Shaping a nanobody for the BTB domain of mimivirus R765

This site poses a problem of mixed chemistry. Aromatic and aliphatic side chains lie among charged and polar ones, across helices, a strand and loops, so a binder must cover greasy surface without stranding the groups that need water or a partner. The target is the BTB domain of the putative BTB/POZ domain-containing protein R765 from Acanthamoeba polyphaga mimivirus.

Target sequence: TNIQLVIKDDSNSITLNVNRDTLCSKIDYFNKMFNNFAESTKEIVSIYVLNAQIVRDLIDSKIYDREITAD

Our starting nanobody: QVQLQESGGGLVQAGGSLRLSCAASGSNLGVYLMTWYRQAPGKQREWVATMSSNGGTRYASSVEGRFTLSRDNAKNTVYLQMNSLKPEDTAVYYCNLDDLLGSYWGQGTQVTVSS

A model of the two together, with the target as the first chain:
Amino acid sequence: TNIQLVIKDDSNSITLNVNRDTLCSKIDYFNKMFNNFAESTKEIVSIYVLNAQIVRDLIDSKIYDREITAD
Amino acid sequence: QVQLQESGGGLVQAGGSLRLSCAASGSNLGVYLMTWYRQAPGKQREWVATMSSNGGTRYASSVEGRFTLSRDNAKNTVYLQMNSLKPEDTAVYYCNLDDLLGSYWGQGTQVTVSS
């Protein structure tokens, strides 16, 4: 099941369409969040971070198993 | 690397109160879940309560109404206020943190509630 993951900081908001099962399998935070909180039923999930682009890049790296470097 | 240190455990009489602390050191990305578990001798580890970095909280039914999570973001610390303590609350209490990088555990703090 795909969800919208909205990554927010003070200045920016970045939205990713991601597979929920993939997030859970690759990132322990999402595994526990979806198992313990009402966010498990939502189509849109928001997180507030210090730097949205850095967190987006980190999530992309973990989901797609690639280094955080330019192509 | 995130390191967790529990504190605030001890011996208290039934009906009393204790406040547990779980202090995190090391950087994280501001997104986390902080969970308290407990384990009594001869029993399986039991979920107690979870706080998200957004402030959401959830409690096990056995402690709801008696235990309250709070936090001090400046100290990177989550607290578990335990009121109306019962002998069945006796256990080693562990804190656990999940962030975007990993899952981390403290070594536990003993809570003993005498009748």
């Amino acid at each position: 099941t795909n969800i919208q993951l909205v990554i927010k900081d003070d200045s920016n908001s970045i939205t990713l369409n991601v597979n929920r099962d993939t997030l859970c399998s690759k990132i322990d935070y999402f595994n526990k969040m979806f198992n313990n909180f009402a966010e498990s039923t939502k189509e849109i999930v928001s997180i507030y971070v210090l730097n949205a682009q850095i967190v987006r890049d980190l999530i992309d790296s973990k989901i797609y198993d690639r280094e955080i470097t330019a192509d | 690397q995130v390191q967790l240190q529990e504190s605030g455990g001890g011996l208290v009489q039934a009906g009393g109160s204790l406040r547990l602390s779980c202090a995190a050191s090391g950087s994280n990305l501001g997104v986390y879940l902080m969970t308290w578990y407990r384990q009594a001798p001869g029993k399986q580890r039991e979920w107690v309560a979870t706080m998200s970095s957004n402030g959401g909280t959830r409690y096990a039914s056995s402690v709801e109404g008696r235990f309250t999570l709070s936090r001090d973001n400046a100290k990177n610390t989550v607290y578990l206020q335990m009121n109306s303590l019962k002998p069945e609350d006796t256990a080693v209490y562990y804190c656990n943190l999940d962030d975007l990088l990993g899952s981390y555990w403290g070594q536990g703090t003993q809570v003993t509630v005498s009748s």

Every structure and outcome we discuss is a computed view of the interface, with no laboratory measurement behind it. Numbering runs sequentially along each chain and follows no antibody scheme.

At the outset, the binder's CDR1 rests V31 against target Y29, I47 and V49, and L33 against target Y29, K32, M33 and F37. CDR2 gathers around target F37, while CDR3 reaches target K32 and L58. Every mutation is in the binder, and each variant is made from the working design, the best so far, and compared with it.

1. We begin with L100M, whose predicted binding is on par with that of the starting design. In CDR3, leucine lies against target Y29, F30 and L58. Methionine keeps the first two and trades L58 for I27, V55 and I59. A flexible nonpolar chain seems an even exchange, and leucine stays.

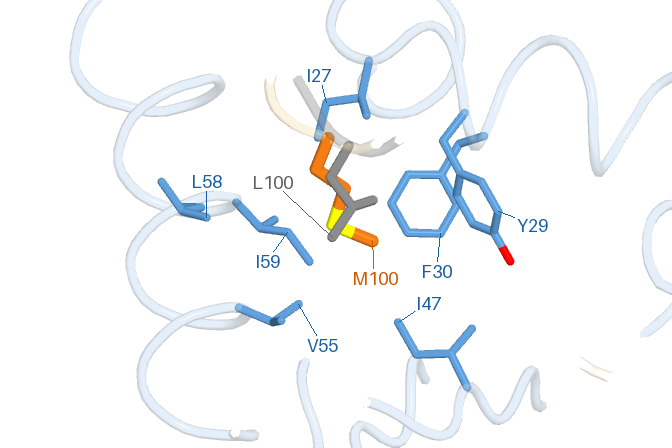
L100M is shown among target I27, Y29, F30, V55, L58 and I59, with the old side chain gray, the new one orange and target residues blue. The close-ups each come from a single predicted structure, whose polar contacts are dashed; the discussion ignores those that don't recur across predictions.

2. L100F+G102N is predicted to hinder binding. The complex can no longer be modelled with confidence. A rigid ring may fit poorly where leucine sat, but G102, which has no steady target contact, may also give CDR3 useful flexibility. We cannot separate the two, and keep neither.

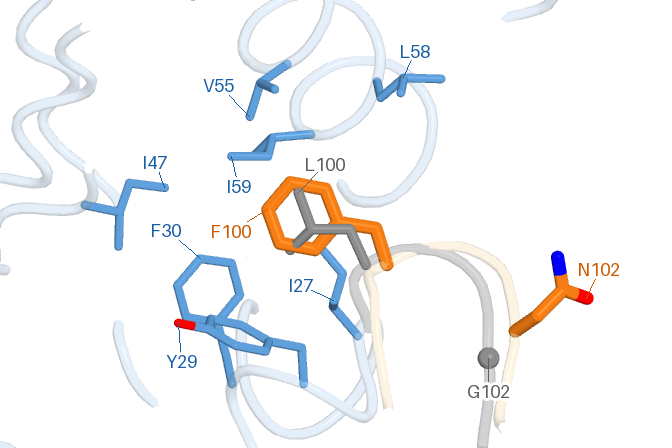
L100F+G102N is shown with target Y29, F30, V55 and L58.

3. L101W appears inconsequential for predicted binding. Tryptophan meets target L58 just as leucine does, while the neighbouring binder L100 shifts from L58 to V55. The larger ring finds no additional partner, and we leave it behind.

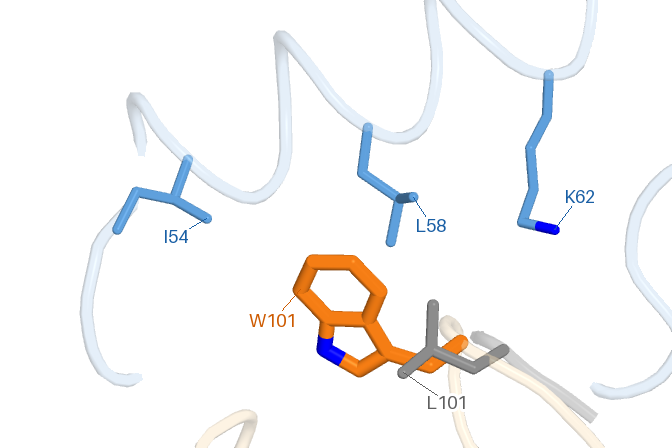
L101W is shown beside target I54, L58 and K62.

4. Y32H+D98E leaves the nanobody a stronger binder in the prediction. Binder residue 32, in CDR1, only grazes target Y29 either way. In CDR3, glutamate keeps aspartate's salt bridge to target K32, still lies near the like-charged D28, and adds packing against D28 and Y29. Binder R58 loses touch with target F37. The longer acid is a plausible source of the gain, but neither mutation is tested alone. Both enter the working design.

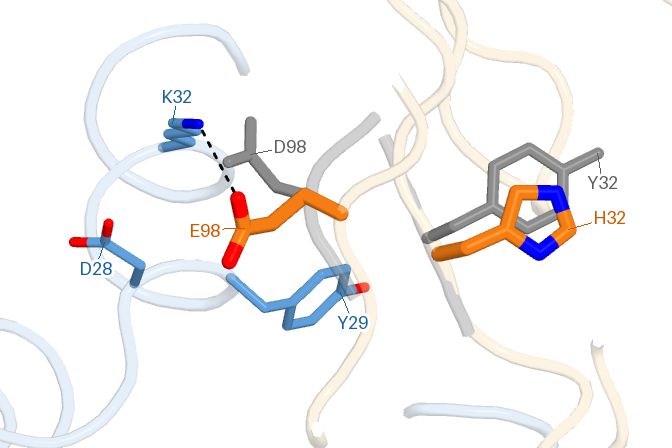
Y32H+D98E is shown with target D28, Y29 and K32.

5. Next is N54R, and its computed binding matches that of the working design. Asparagine at this CDR2 position has no steady partner, whereas arginine reaches target Y48. That new contact brings no evident advantage, so we retain asparagine here.

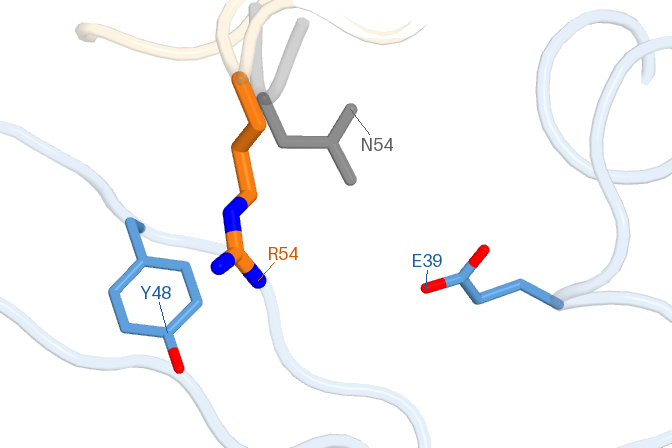
N54R is shown near target E39 and Y48.

6. D99E hinders binding, according to the prediction. Both acids merely brush target Y29, so the contacts do not explain the loss. The shorter side chain may help shape CDR3, and it stays.

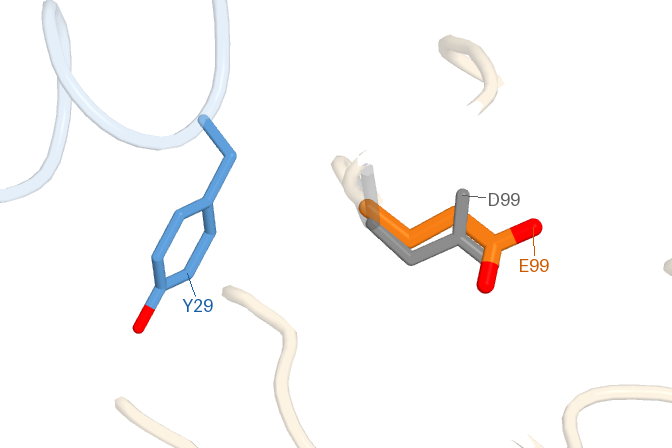
D99E is shown next to target Y29.

7. L100Q appears severely detrimental to predicted binding. In the working design, leucine nestles among target Y29, F30, V55, L58 and I59; with glutamine, no reliable pose emerges. An amide would probably give up its water here and find few hydrogen bonds in return. We reject it.

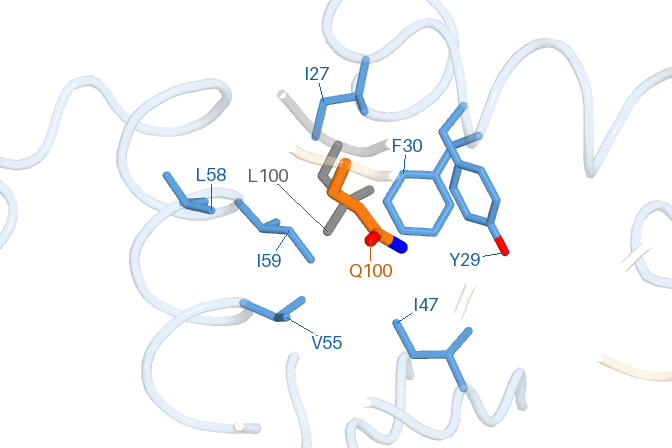
L100Q is shown among target Y29, F30, V55, L58 and I59.

8. L100Y makes for a much weaker binder in the model. The same leucine contacts are at stake, and again the placement becomes uncertain. Since methionine is tolerated, the inference is that this pocket suits a nonpolar, aliphatic chain better than a broad ring carrying a hydroxyl. Leucine remains.

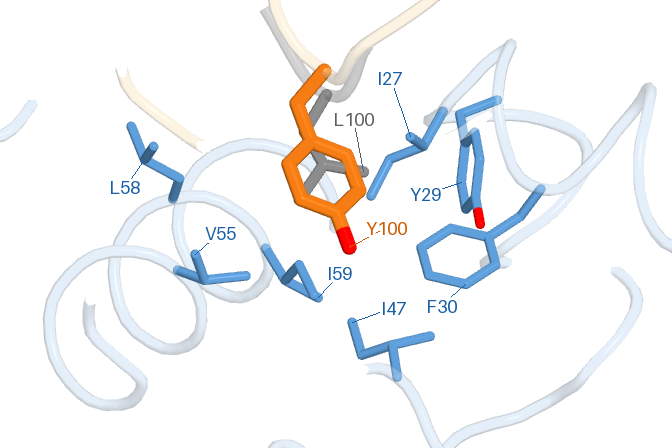
L100Y is shown with target Y29, F30, V55, L58 and I59.

9. For L29Q+L101Y, predicted binding is weaker than that of the working design. In CDR1, glutamine preserves the backbone hydrogen bond between binder residue 29 and target L50, and adds contact with target V55. Tyrosine at 101 still meets target L58. Bringing polar groups up to greasy residues may be costly, but the contacts single out no culprit. Both mutations are dropped.

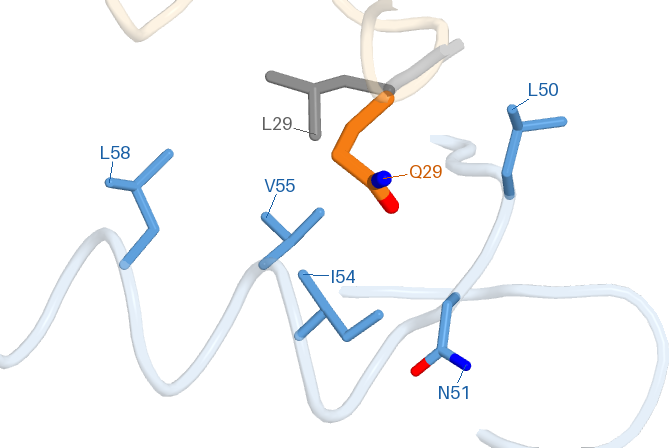
L29Q is shown near target L50, V55 and L58.

10. T50I is predicted to help binding. Threonine in CDR2 touches only target F37, while isoleucine spans K32, N36 and F37. Target K32 also changes partners, losing its salt bridge to binder E98 and gaining hydrogen bonds from binder T35 and N96. Replacing a hydroxyl with a larger hydrocarbon group probably gives better cover to the phenyl ring and the lysine's stem. I50 joins the working design.

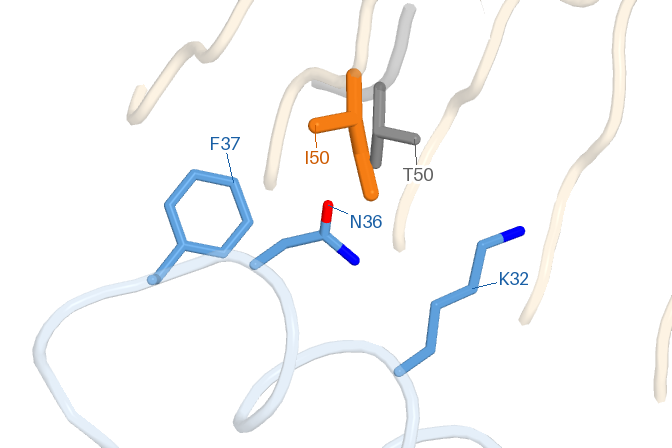
T50I is shown with target K32, N36 and F37.

11. G56N appears to make no real difference to modelled binding. Glycine in CDR2 scarcely reaches target F37; asparagine lies against it and hydrogen-bonds to target E39. Binder R58 also gains a hydrogen bond to the backbone of target N36. Such bonds may only replace ones made with water, and we keep glycine.

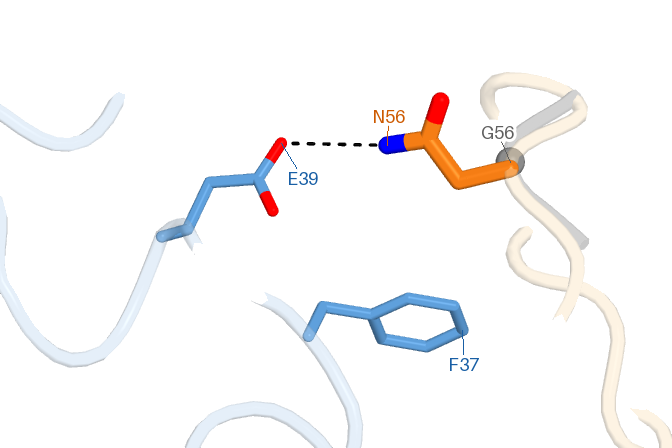
G56N is shown beside target F37 and E39.

12. S52V leaves us with a far weaker predicted binder. Valine, like serine, contacts target F37, but the surroundings change. Binder T35 and I50 lose their contacts with target K32, and binder E98 leaves target Y29. E98 recovers its salt bridge to K32 and binder R58 returns to F37, evidently without compensating. Branching so close to the CDR2 backbone may disturb how the binder sits, and serine stays.

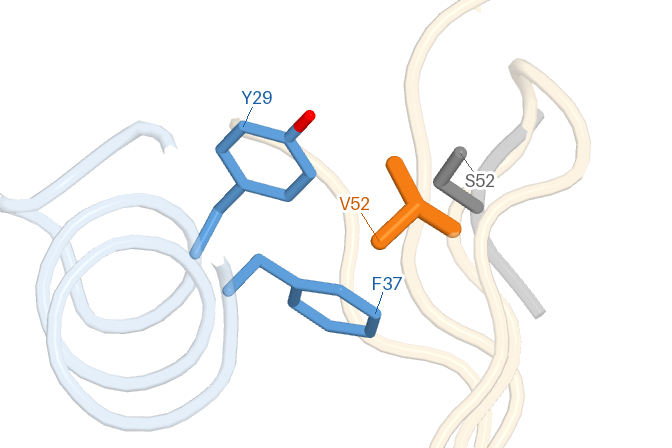
S52V is shown with target Y29 and F37.

13. With L29F+L33G, computed binding falls far below that of the working design. No trustworthy pose remains. Glycine removes the CDR1 side chain that covers target Y29, K32 and M33, while phenylalanine adds bulk where the backbone pairs with target L50. Either could be responsible, and neither is kept.

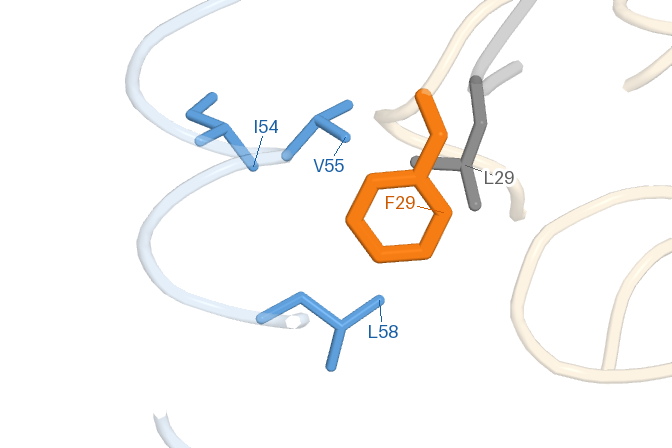
L29F is shown near target I54, V55 and L58.

14. L29W+R58Y is expected to hinder binding greatly. Beforehand, binder L29 has its backbone bond to target L50, and binder R58 in CDR2 rests on target N36; afterwards, the model cannot settle on a complex. Position 29 recurs in weaker variants, but always with a second mutation, so its role remains a suspicion. We discard the pair.

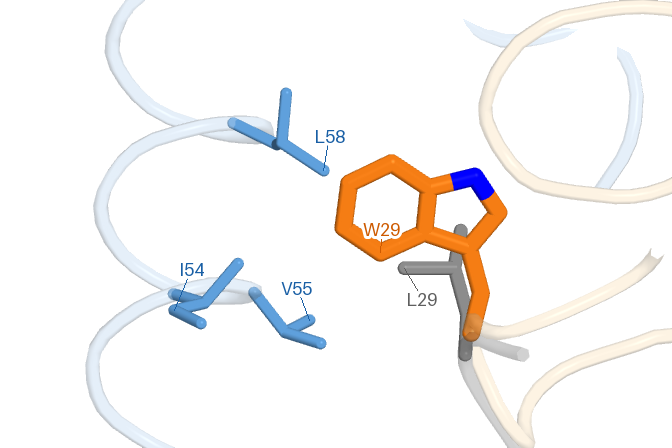
L29W is shown with target I54, V55 and L58.

15. N54F+L100F appears strongly detrimental to modelled binding. The pose is again uncertain. Binder N54 only skims target Y48, whereas binder L100 fills the pocket by target F30. The tyrosine result makes the ring at 100 the likelier cause, although phenylalanine is never tested alone. The working design stands.

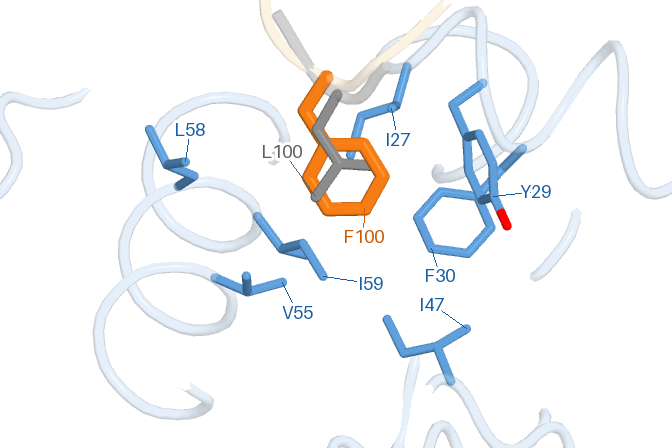
L100F is shown among target Y29, F30, V55, L58 and I59.

16. E98H yields a weaker binder by prediction. Histidine removes the like-charge pairing with target D28 and hydrogen-bonds to it, and binder R58 gains a bond to the backbone of target N36. But histidine keeps its packing only with D28 and K32, losing target Y29. That packing, or a negative charge near K32, may outweigh the repulsion. Glutamate stays.

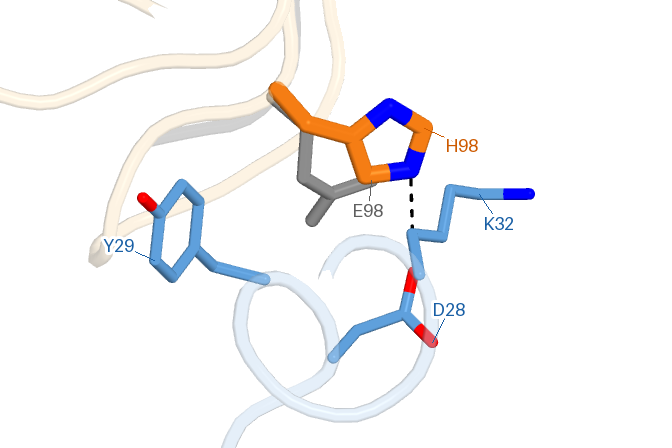
E98H is shown with target D28, Y29 and K32.

17. For N54H+D99N, the model puts binding below that of the working design. Histidine settles against target Y48, and residue 99 still only grazes target Y29. Binder L33 gains target F37, while binder V31 loses target V49. Together with D99E, this hints that aspartate itself matters at 99, though histidine may share the blame. Neither mutation is retained.

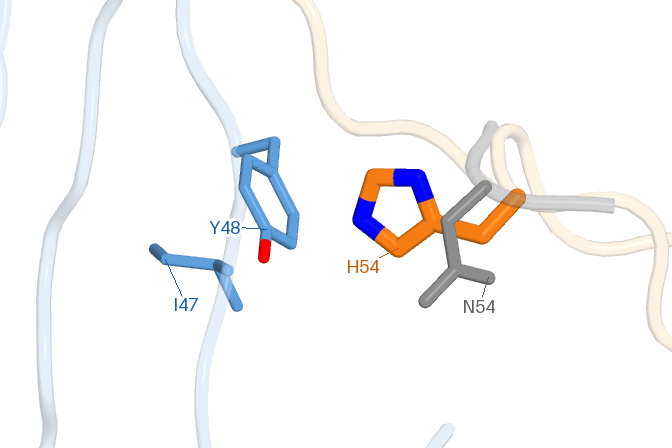
N54H is shown beside target I47 and Y48.

18. S52Q+N54R helps binding in the prediction. Glutamine keeps serine's contact with target F37, arginine turns a glancing touch on target Y48 into packing, and binder E98 stops packing against target K32. Unlike valine, glutamine is unbranched near the backbone and may lie along F37 more easily. N54R alone is neutral in an earlier background, which points to glutamine or to the combination without proving either. Both are carried forward.

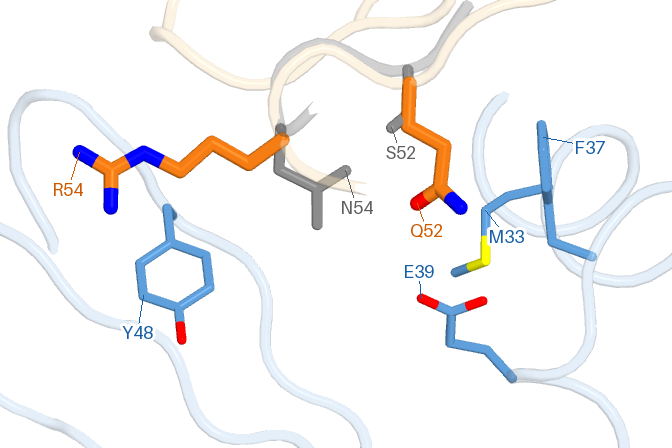
S52Q+N54R is shown with target M33, F37, E39 and Y48.

The best design overall carries Y32H+T50I+S52Q+N54R+D98E. It is predicted to bind far better than the start, with a confidently modelled interface.

Final sequence: QVQLQESGGGLVQAGGSLRLSCAASGSNLGVHLMTWYRQAPGKQREWVAIMQSRGGTRYASSVEGRFTLSRDNAKNTVYLQMNSLKPEDTAVYYCNLEDLLGSYWGQGTQVTVSS

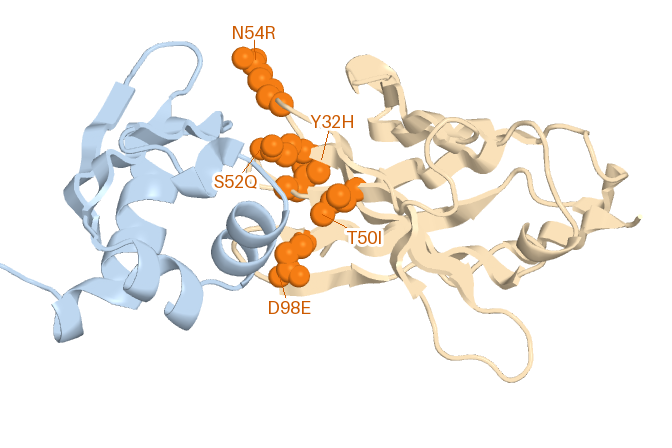
The whole final complex is shown with the target pale blue, the binder pale orange and the side chains that differ from the start as orange spheres.

So what does this target want? The predictions favor an aliphatic side chain at binder position 100, leucine or methionine, against target Y29, F30 and their hydrophobic neighbours. The best model also keeps binder V31 and L33 around target Y29, binder L101 on target L58, and the backbone of binder L29 paired with target L50.

In CDR2, they favor isoleucine at 50, covering target K32, N36 and F37, with Q52 and R54 together reaching target F37 and Y48. Target K32 ends up hydrogen-bonded to binder T35, N96 and framework Y37, without a salt bridge. In CDR3, they favor glutamate over histidine at 98, and aspartate at 99.

They argue against polar or aromatic residues at 100 and valine at 52 and, less certainly, against replacing binder L29 or removing the side chain of binder L33. Extra contacts at the edge of the site do not by themselves promise stronger predicted binding.